Designing a nanobody against an ArsR family regulator

A glutamate on a helix, flanked by a leucine and a serine, sits in the middle of the site considered here. The target is an ArsR family transcriptional regulator from the Terrabacteria group, and the binder is a 123-residue nanobody. All structures and binding effects are computed estimates that experiments would have to confirm.

Target sequence: MDTTTFSALSEPTRLRIVELLLDGSLTVGDIADRLHIRQPQASKHLRTLLESGLVEVQAAANRRHYKLRPEPLQAMDAWLDDYRKMWEGRYDKLDDYLQQLKEREHQQNDNLGGMSSGEQNDV

Starting nanobody: QVQLVESGGGLAKPGGSLRLSCVATGTLRNVISMGWYRQAPGKDRELVAEIFGLGRIYYADSVKGRFTISRDDAKNAVYLQMSDLKSEDTAVYYCNIRTFWETPDGLKDFQYWGQGTRVTVSS

Predicted structure:
């Protein structure tokens, strides 16, 4: 687990910046306007996000766009997925048992309901 | 003005180790990340490992557990310790350093590339 992500996001303004970027890239001006802060404040937070590896800068025409890097979010998702799999393992044992009961009923029904009359030839 | 000087490449046997070094000449400011890319014959250049200014580290899946990236800020240096080398690690390895510079329109990034150091892994 990489604590750099959590440290960078522990500041409320940086968390809000990341949330804004979930939908796509934005300029520093866009970020400042949406958060109702001045551009120097937004730039300071973006510097920290750049240095943490959470965002990247992309030149587009005469402006700089900031977007989330996918790798840190993918790592966080994988970390959470390990915990989710631990919980799902408890439920999977129950589901396996219930599926086995269904398979017994399905196989039993197939033996009784094997009346596929589709072999009736009219010609 | 900034030049990256790579060293430490060469021949290795499978299972062996090499340590790549990259030292920046001149003055580096506002470092986003330092990293290593590689390009095998007939393949596109790929990111191998990257270490960010605030300490986040990324490894490609193919090298996780075998390679270790580190940096020495006093020397403006980045290192790649390669262990348990395999034939598929044969490539030219390139040092990359990303920096930023503040402009009135936000942060502008720059990349510096080394000339490459060849790593060959063969029995």
């Amino acid at each position: 687990m990489d604590t750099t992500t959590f440290s960078a996001l522990s500041e409320p303004t940086r968390l809000r910046i990341v949330e804004l970027l979930l939908d796509g890239s934005l300029t520093v001006g866009d970020i400042a306007d949406r958060l109702h802060i001045r551009q120097p404040q937004a730039s300071k937070h973006l510097r920290t996000l750049l240095e943490s590896g959470l965002v990247e800068v992309q030149a587009a025409a005469n402006r700089r766009h900031y977007k989330l890097r996918p790798e840190p979010l993918q790592a966080m998702d994988a970390w959470l997925d390990d915990y989710r799999k631990m919980w799902e393992g408890r439920y999977d044992k129950l589901d396996d048992y219930l599926q086995q009961l269904k398979e017994r009923e399905h196989q039993q029904n197939d033996n009784l309901g094997g009346m596929s009359s589709g072999e009736q030839n009219d010609v | 003005q900034v030049q990256l000087v790579e060293s430490g490449g060469g021949l290795a046997k499978p299972g062996g180790s090499l340590r790549l070094s990259c030292v920046a000449t001149g003055t580096l400011r506002n470092v986003i990340s330092m990293g290593w890319y590689r390009q095998a014959p007939g393949k596109d250049r790929e990111l191998v490992a990257e270490i960010f200014g605030l300490g986040r580290i990324y490894y490609a899946d193919s090298v996780k557990g075998r390679f270790t990236i580190s940096r020495d800020d006093a020397k403006n240096a980045v290192y790649l310790q390669m262990s348990d080398l395999k034939s598929e690690d044969t490539a030219v390895y390139y040092c990359n350093i990303r920096t930023f510079w503040e402009t009135p329109d936000g942060l502008k990034d720059f990349q510096y590339w080394g000339q490459g150091t060849r790593v060959t892994v063969s029995s």

Numbering runs sequentially along each chain, not by an antibody scheme. In the starting model, the binder's CDR2 loop lies against target Glu51 and Ser52, while CDR1 touches target Leu50 and CDR3 reaches target Arg47, Arg64 and Tyr66. Every mutation is in the binder, and each mutant is made from, and compared with, the best design so far.

What does Ile32→Glu + Tyr58→Val do? Predicted binding is reduced. Ile32 in CDR1 rests on target Leu50 and Tyr58 in CDR2 on target Glu71, whereas the mutant cannot be placed reliably. A charge beside a leucine is plausibly unfavorable, but either mutation could be responsible.

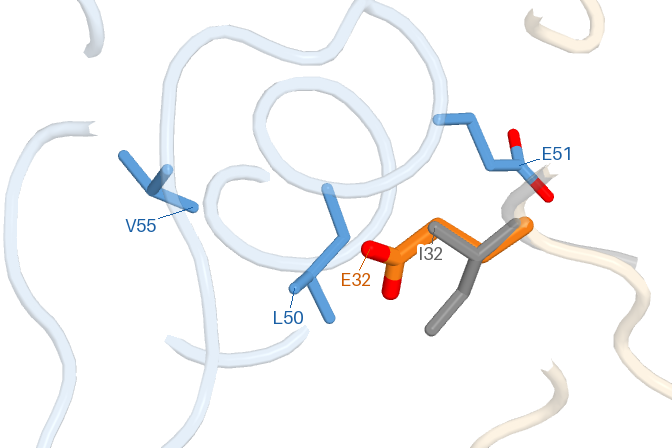
Ile32→Glu, overlaid on the earlier pose near target Leu50, Glu51 and Val55, with the old side chain gray, the new one orange and target residues blue. Only one of the repeated predictions is pictured each time, with dashes for its possible hydrogen bonds; the text counts only contacts that most of the models share.

How does Leu54→Asn + Glu102→Gln fare? Computed binding goes down, and the pose becomes uncertain. Binder Leu54 in CDR2 lies against target Glu51 and Ser52, and Glu102 in CDR3 forms a salt bridge with target Arg47. Swapping in amides removes both a nonpolar surface and a charge, and either loss may matter.

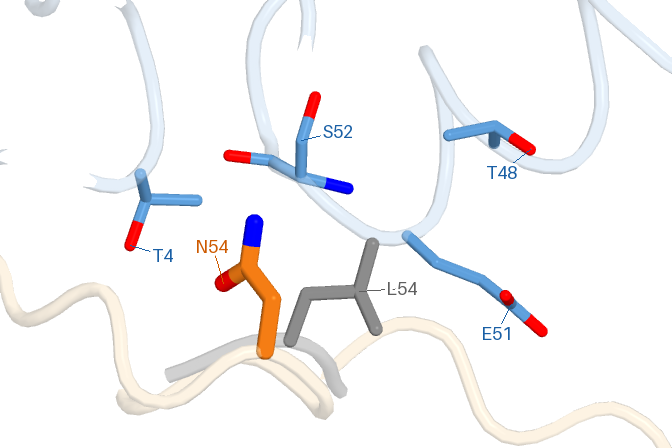
Leu54→Asn, overlaid on the earlier pose near target Thr4, Thr48, Glu51 and Ser52.

What follows from Arg56→Asn + Phe100→His? The modelled interface improves, and both mutations are kept. In CDR2, Asn56 gives up the arginine's salt bridge to target Asp2 and its packing on target Gly53 and Pro72. It still hydrogen-bonds to target Thr5 and the Ser52 backbone, and now nestles against Thr4 and Ser52. In CDR3, His100 keeps the phenylalanine's contact with target Arg47 and adds a hydrogen bond to Glu51. Elsewhere, binder Leu54 gains a backbone hydrogen bond to target Thr4, while Lys108 slips off target Arg64. The new hydrogen bonds may explain the gain, which belongs to the pair.

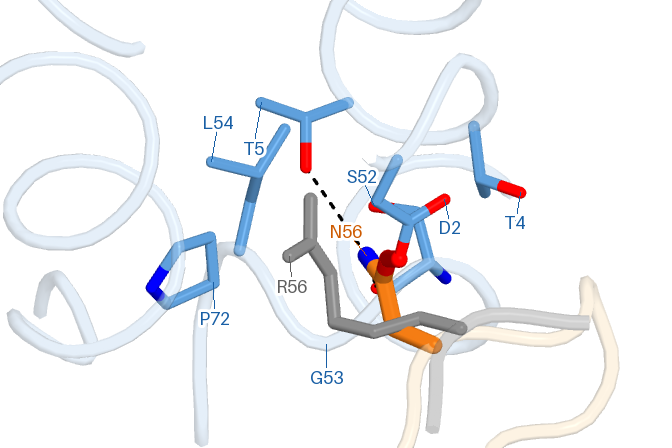
Arg56→Asn beside target Asp2, Thr4, Thr5, Ser52 and Pro72.

What about Ile32→Phe? Predicted binding is much weaker, with no dependable pose. Phenylalanine is hydrophobic like isoleucine, so its larger, flat ring probably fits poorly in the space beside target Leu50.

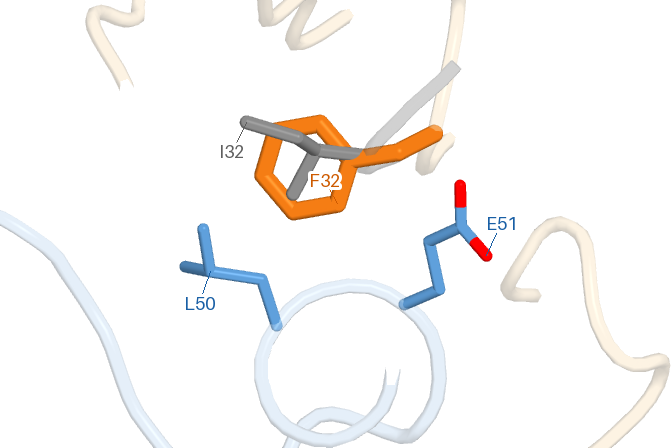
Ile32→Phe near target Leu50 and Glu51.

What is the effect of Asn56→Ser? Computed binding goes down sharply, and the model finds no clear placement. Asparagine and arginine both hydrogen-bond to target Thr5 and the Ser52 backbone from here. Serine is polar too, but may be too short to span them.

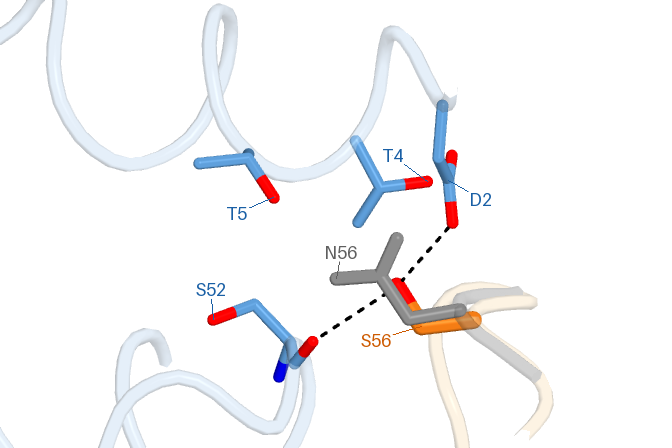
Asn56→Ser near target Asp2, Thr4, Thr5 and Ser52.

What happens with Phe52→Leu? The modelled interface deteriorates badly, leaving the pose unresolved. This CDR2 ring covers target Ser52, Gly53 and Arg69. A flat aromatic face suits the exposed backbone at a glycine, and a branched leucine probably cannot cover it as well.

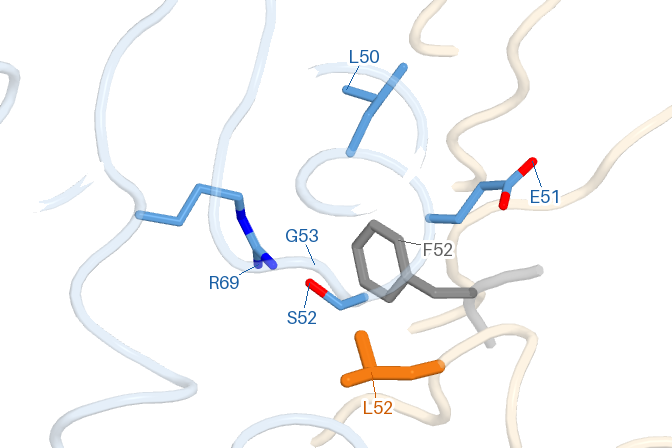
Phe52→Leu near target Ser52, Gly53 and Arg69.

How does Leu107→Ser compare? It is expected to reduce affinity greatly, and its placement is uncertain. Leu107 in CDR3 leans on target Arg47 and makes a backbone hydrogen bond to Tyr66. Serine offers the arginine neither much packing surface nor an opposite charge, which may loosen the loop.

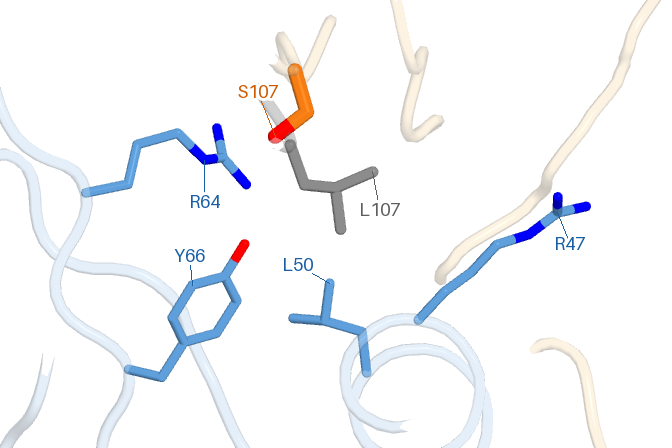
Leu107→Ser near target Arg47, Leu50, Arg64 and Tyr66.

What comes of Phe52→His + Leu107→Ile? Predicted binding is greatly reduced, and no trustworthy pose emerges. Histidine puts a smaller, polar ring where phenylalanine meets target Gly53 and Arg69. Isoleucine branches close to the backbone that binds target Tyr66. Either could disturb the fit.

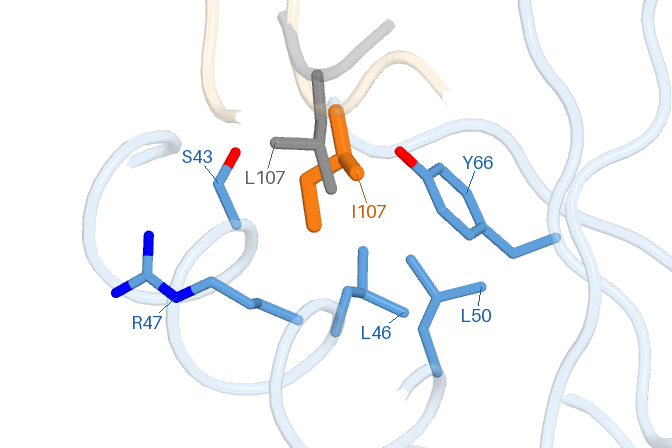
Leu107→Ile near target Leu46, Arg47, Leu50 and Tyr66.

And Val31→Arg + Phe52→Met? Computed binding goes far down, again without a settled pose. Val31 in CDR1 only grazes target Glu51. Any attraction an arginine might offer there does not carry a mutant that also trades the ring over target Gly53 for a flexible chain, though the two effects cannot be separated.

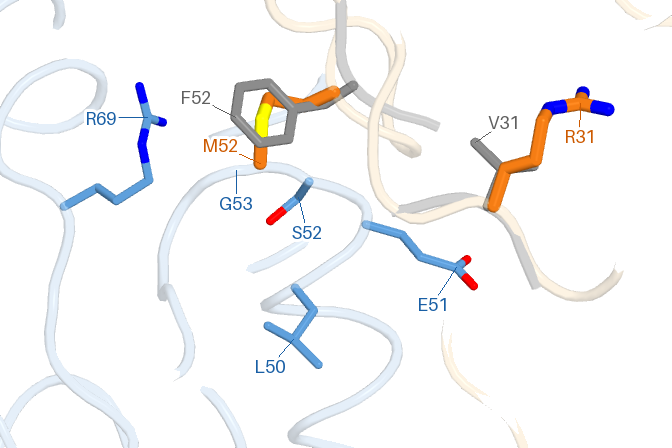
Val31→Arg + Phe52→Met, overlaid on the earlier pose near target Glu51, Ser52, Gly53 and Arg69.

Where does Asn30→His + Asp109→Glu lead? Predicted binding is essentially unchanged, and neither mutation is kept. Position 30 in CDR1 skims target Glu51 with either residue. In CDR3, Glu109 still touches target Val57 but lacks the aspartate's salt bridge to Arg64, suggesting that this bridge is dispensable.

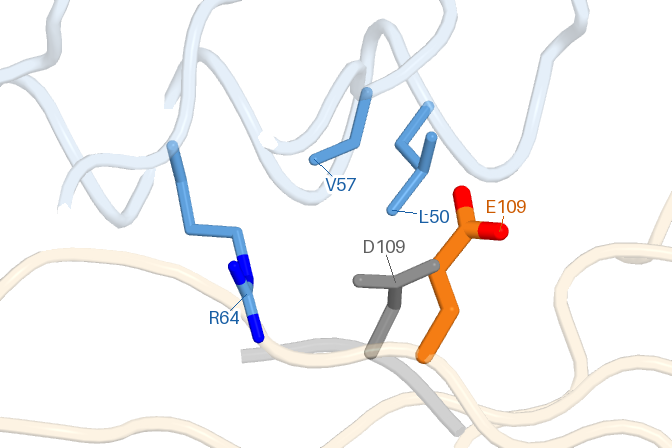
Asp109→Glu near target Leu50, Val57 and Arg64.

What does Phe52→Trp bring? Predicted binding is weaker, and the pose is in doubt. The drop is milder than with leucine, so an aromatic face may help over target Ser52, Gly53 and Arg69, but the patch seems to fit phenylalanine's size best.

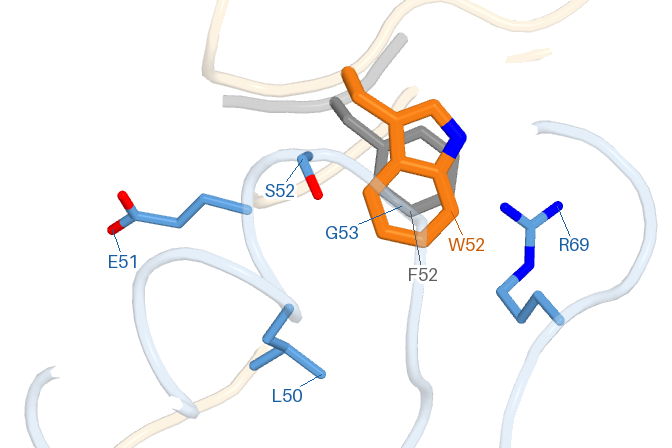
Phe52→Trp near target Ser52, Gly53 and Arg69.

How does the model respond to Tyr58→Asn? Predicted binding is improved, and the mutation is carried forward. Asparagine touches target Glu71 as tyrosine does, and binder Glu50 in CDR2 gains a salt bridge to target Arg69. Removing the bulky ring may let those charges approach each other.

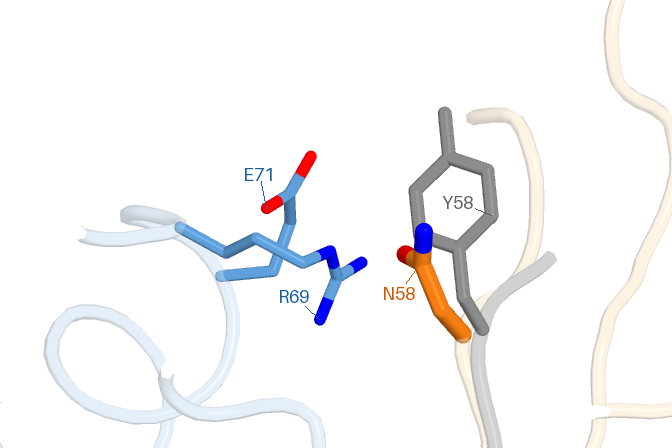
Tyr58→Asn beside target Arg69 and Glu71.

What results from Leu54→Phe + Gly55→Asn? The modelled interface deteriorates severely, and no firm placement remains. Binder Leu54 packs against target Glu51 and Ser52 while its backbone hydrogen-bonds to Thr4 and Glu51. Gly55 just brushes target Asp2 and Thr4. Added bulk at either position could distort this closely fitted stretch of CDR2.

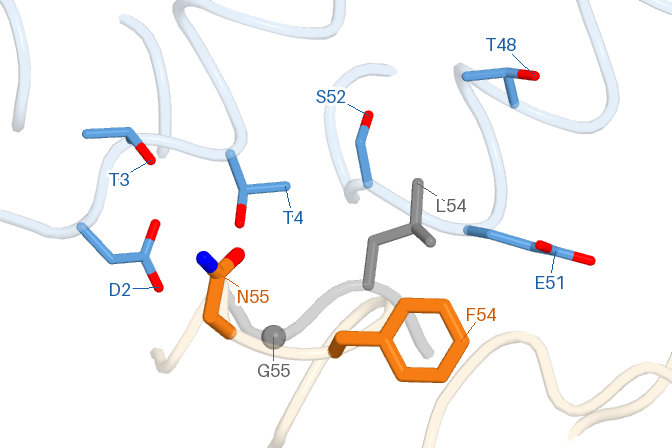
Leu54→Phe + Gly55→Asn, overlaid on the earlier pose near target Asp2, Thr4, Glu51 and Ser52.

What does Asn58→Lys + Pro104→Thr change? Computed binding goes down steeply. Lys58 forms a salt bridge with target Glu71, but it also brings positive charge close to target Arg69, whose bridge to binder Glu50 disappears. In CDR3, Thr104 loses the proline's light touch on target Gln39, and Asp109 leaves target Val57. Charge repulsion or a loosened loop could each outweigh the new bridge.

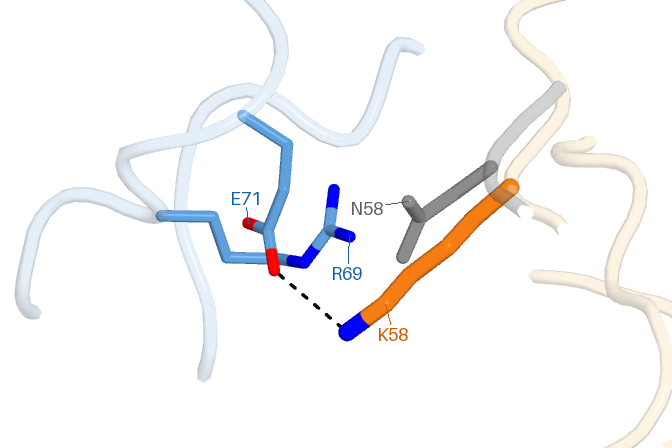
Asn58→Lys beside target Arg69 and Glu71.

How does Gly53→Val + Lys108→Asp turn out? Predicted binding is stronger, and both mutations are retained. Lys108 faces target Arg64 with a like charge, and aspartate turns that repulsion into a salt bridge. In CDR2, binder Val53 packs against target Glu51 in place of the glycine's backbone hydrogen bond. Binder Glu50 loses its bridge to target Arg69. The charge reversal is an appealing explanation, but it is not tested alone.

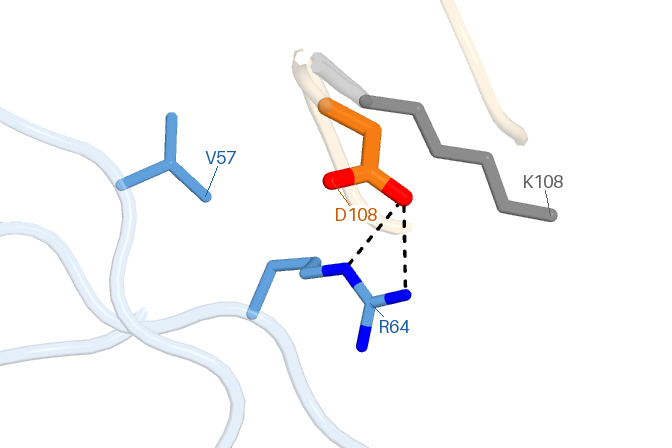
Lys108→Asp beside target Val57 and Arg64.

What about His100→Tyr + Thr103→Ile? The pair is expected to enhance affinity and joins the best design so far. Like histidine, Tyr100 lies on target Arg47 and Glu51 and hydrogen-bonds to the glutamate. Ile103 in CDR3 lightly touches target Arg64, where threonine has no lasting contact. The bridge from binder Glu50 to target Arg69 returns, while Pro104 loses a backbone hydrogen bond to target Gln39. These small shifts do not clearly explain the gain.

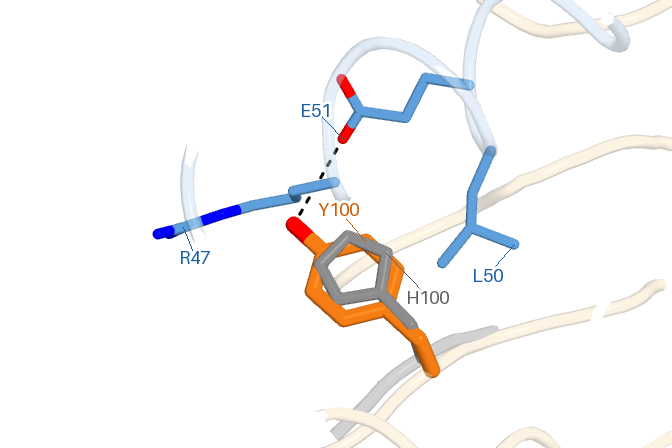
His100→Tyr beside target Arg47, Leu50 and Glu51.

What happens with Leu107→Asp + Asp109→Thr? Predicted binding is about the same, so the pair is not adopted. Leu107 in this design rests on target Leu46, Arg47 and Leu50. Aspartate loses the leucine contacts but forms a salt bridge with Arg47 and preserves the backbone hydrogen bond to target Tyr66. Thr109 touches target Val57 as aspartate does. Charge pairing appears able to stand in for hydrophobic packing here.

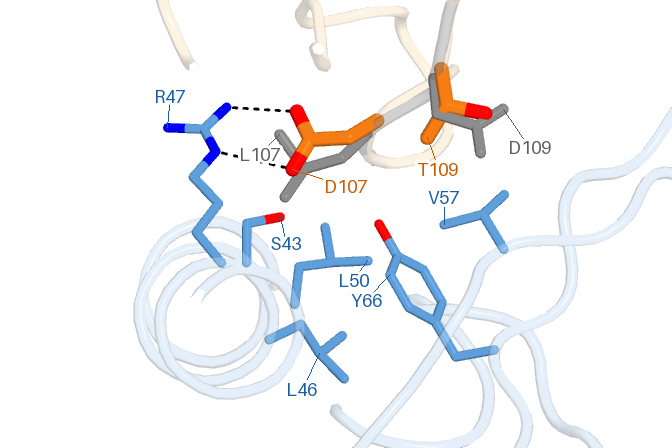
Leu107→Asp + Asp109→Thr beside target Leu46, Arg47, Leu50, Val57 and Tyr66.

What is the effect of Val31→Ile? Computed binding holds steady, and valine stays. Both side chains make only glancing contact with target Glu51, so the extra carbon probably finds little to pack against.

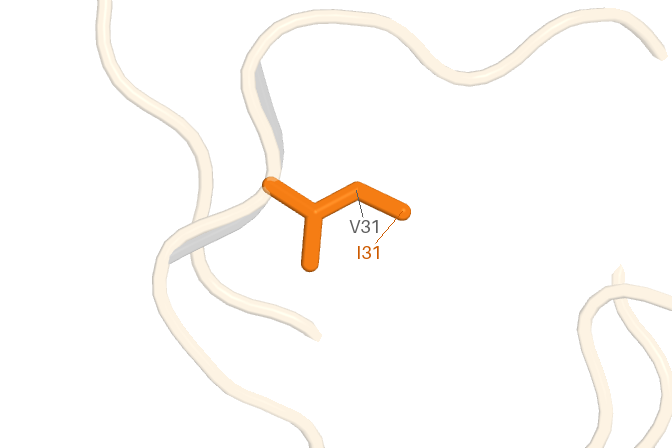
Val31→Ile, with no target residue close enough to be drawn.

The best design overall carries Gly53→Val + Arg56→Asn + Tyr58→Asn + Tyr100 in place of phenylalanine + Thr103→Ile + Lys108→Asp. Its predicted binding is much stronger than that of the starting nanobody, and its interface is modelled with confidence.

Final nanobody: QVQLVESGGGLAKPGGSLRLSCVATGTLRNVISMGWYRQAPGKDRELVAEIFVLGNINYADSVKGRFTISRDDAKNAVYLQMSDLKSEDTAVYYCNIRTYWEIPDGLDDFQYWGQGTRVTVSS

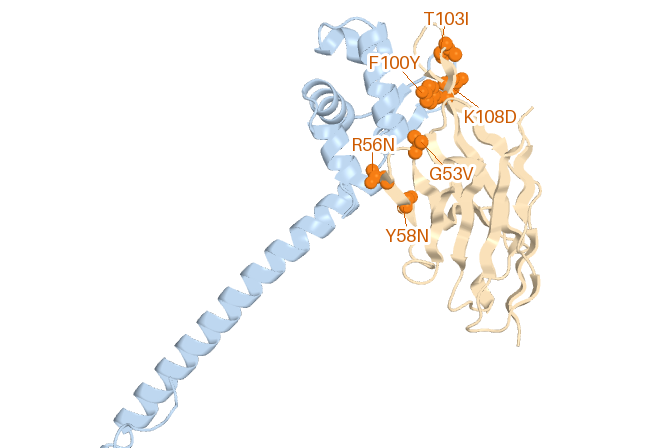
The final complex, with the target pale blue, the binder pale orange and side chains that differ from the start shown as orange spheres.

What does this target want from a binder? The predictions favor a close fit around target Leu50 to Gly53. On the binder, that means isoleucine at 32 against target Leu50, phenylalanine at 52 over target Gly53 and Arg69, and asparagine at 56 reaching target Thr5 and the Ser52 backbone. The best design also has Val53 and Leu54 against target Glu51, followed by Gly55, though these are tested only in pairs. At 58, the predictions prefer a small, neutral asparagine to tyrosine, with binder Glu50 nearby pairing with target Arg69.

In CDR3, the favored designs have a hydrogen-bonding ring at 100 for target Arg47 and Glu51, and an acid at 108 facing target Arg64. Position 107 holds a backbone hydrogen bond to target Tyr66 and engages Arg47, with leucine or, alongside Thr109, aspartate. Positions 30, 31 and 109 tolerate modest changes. The predictions argue against a bulky ring at 32, replacing Phe52, serine at 56 or 107 and, less certainly, positive charge near target Arg64 or Arg69.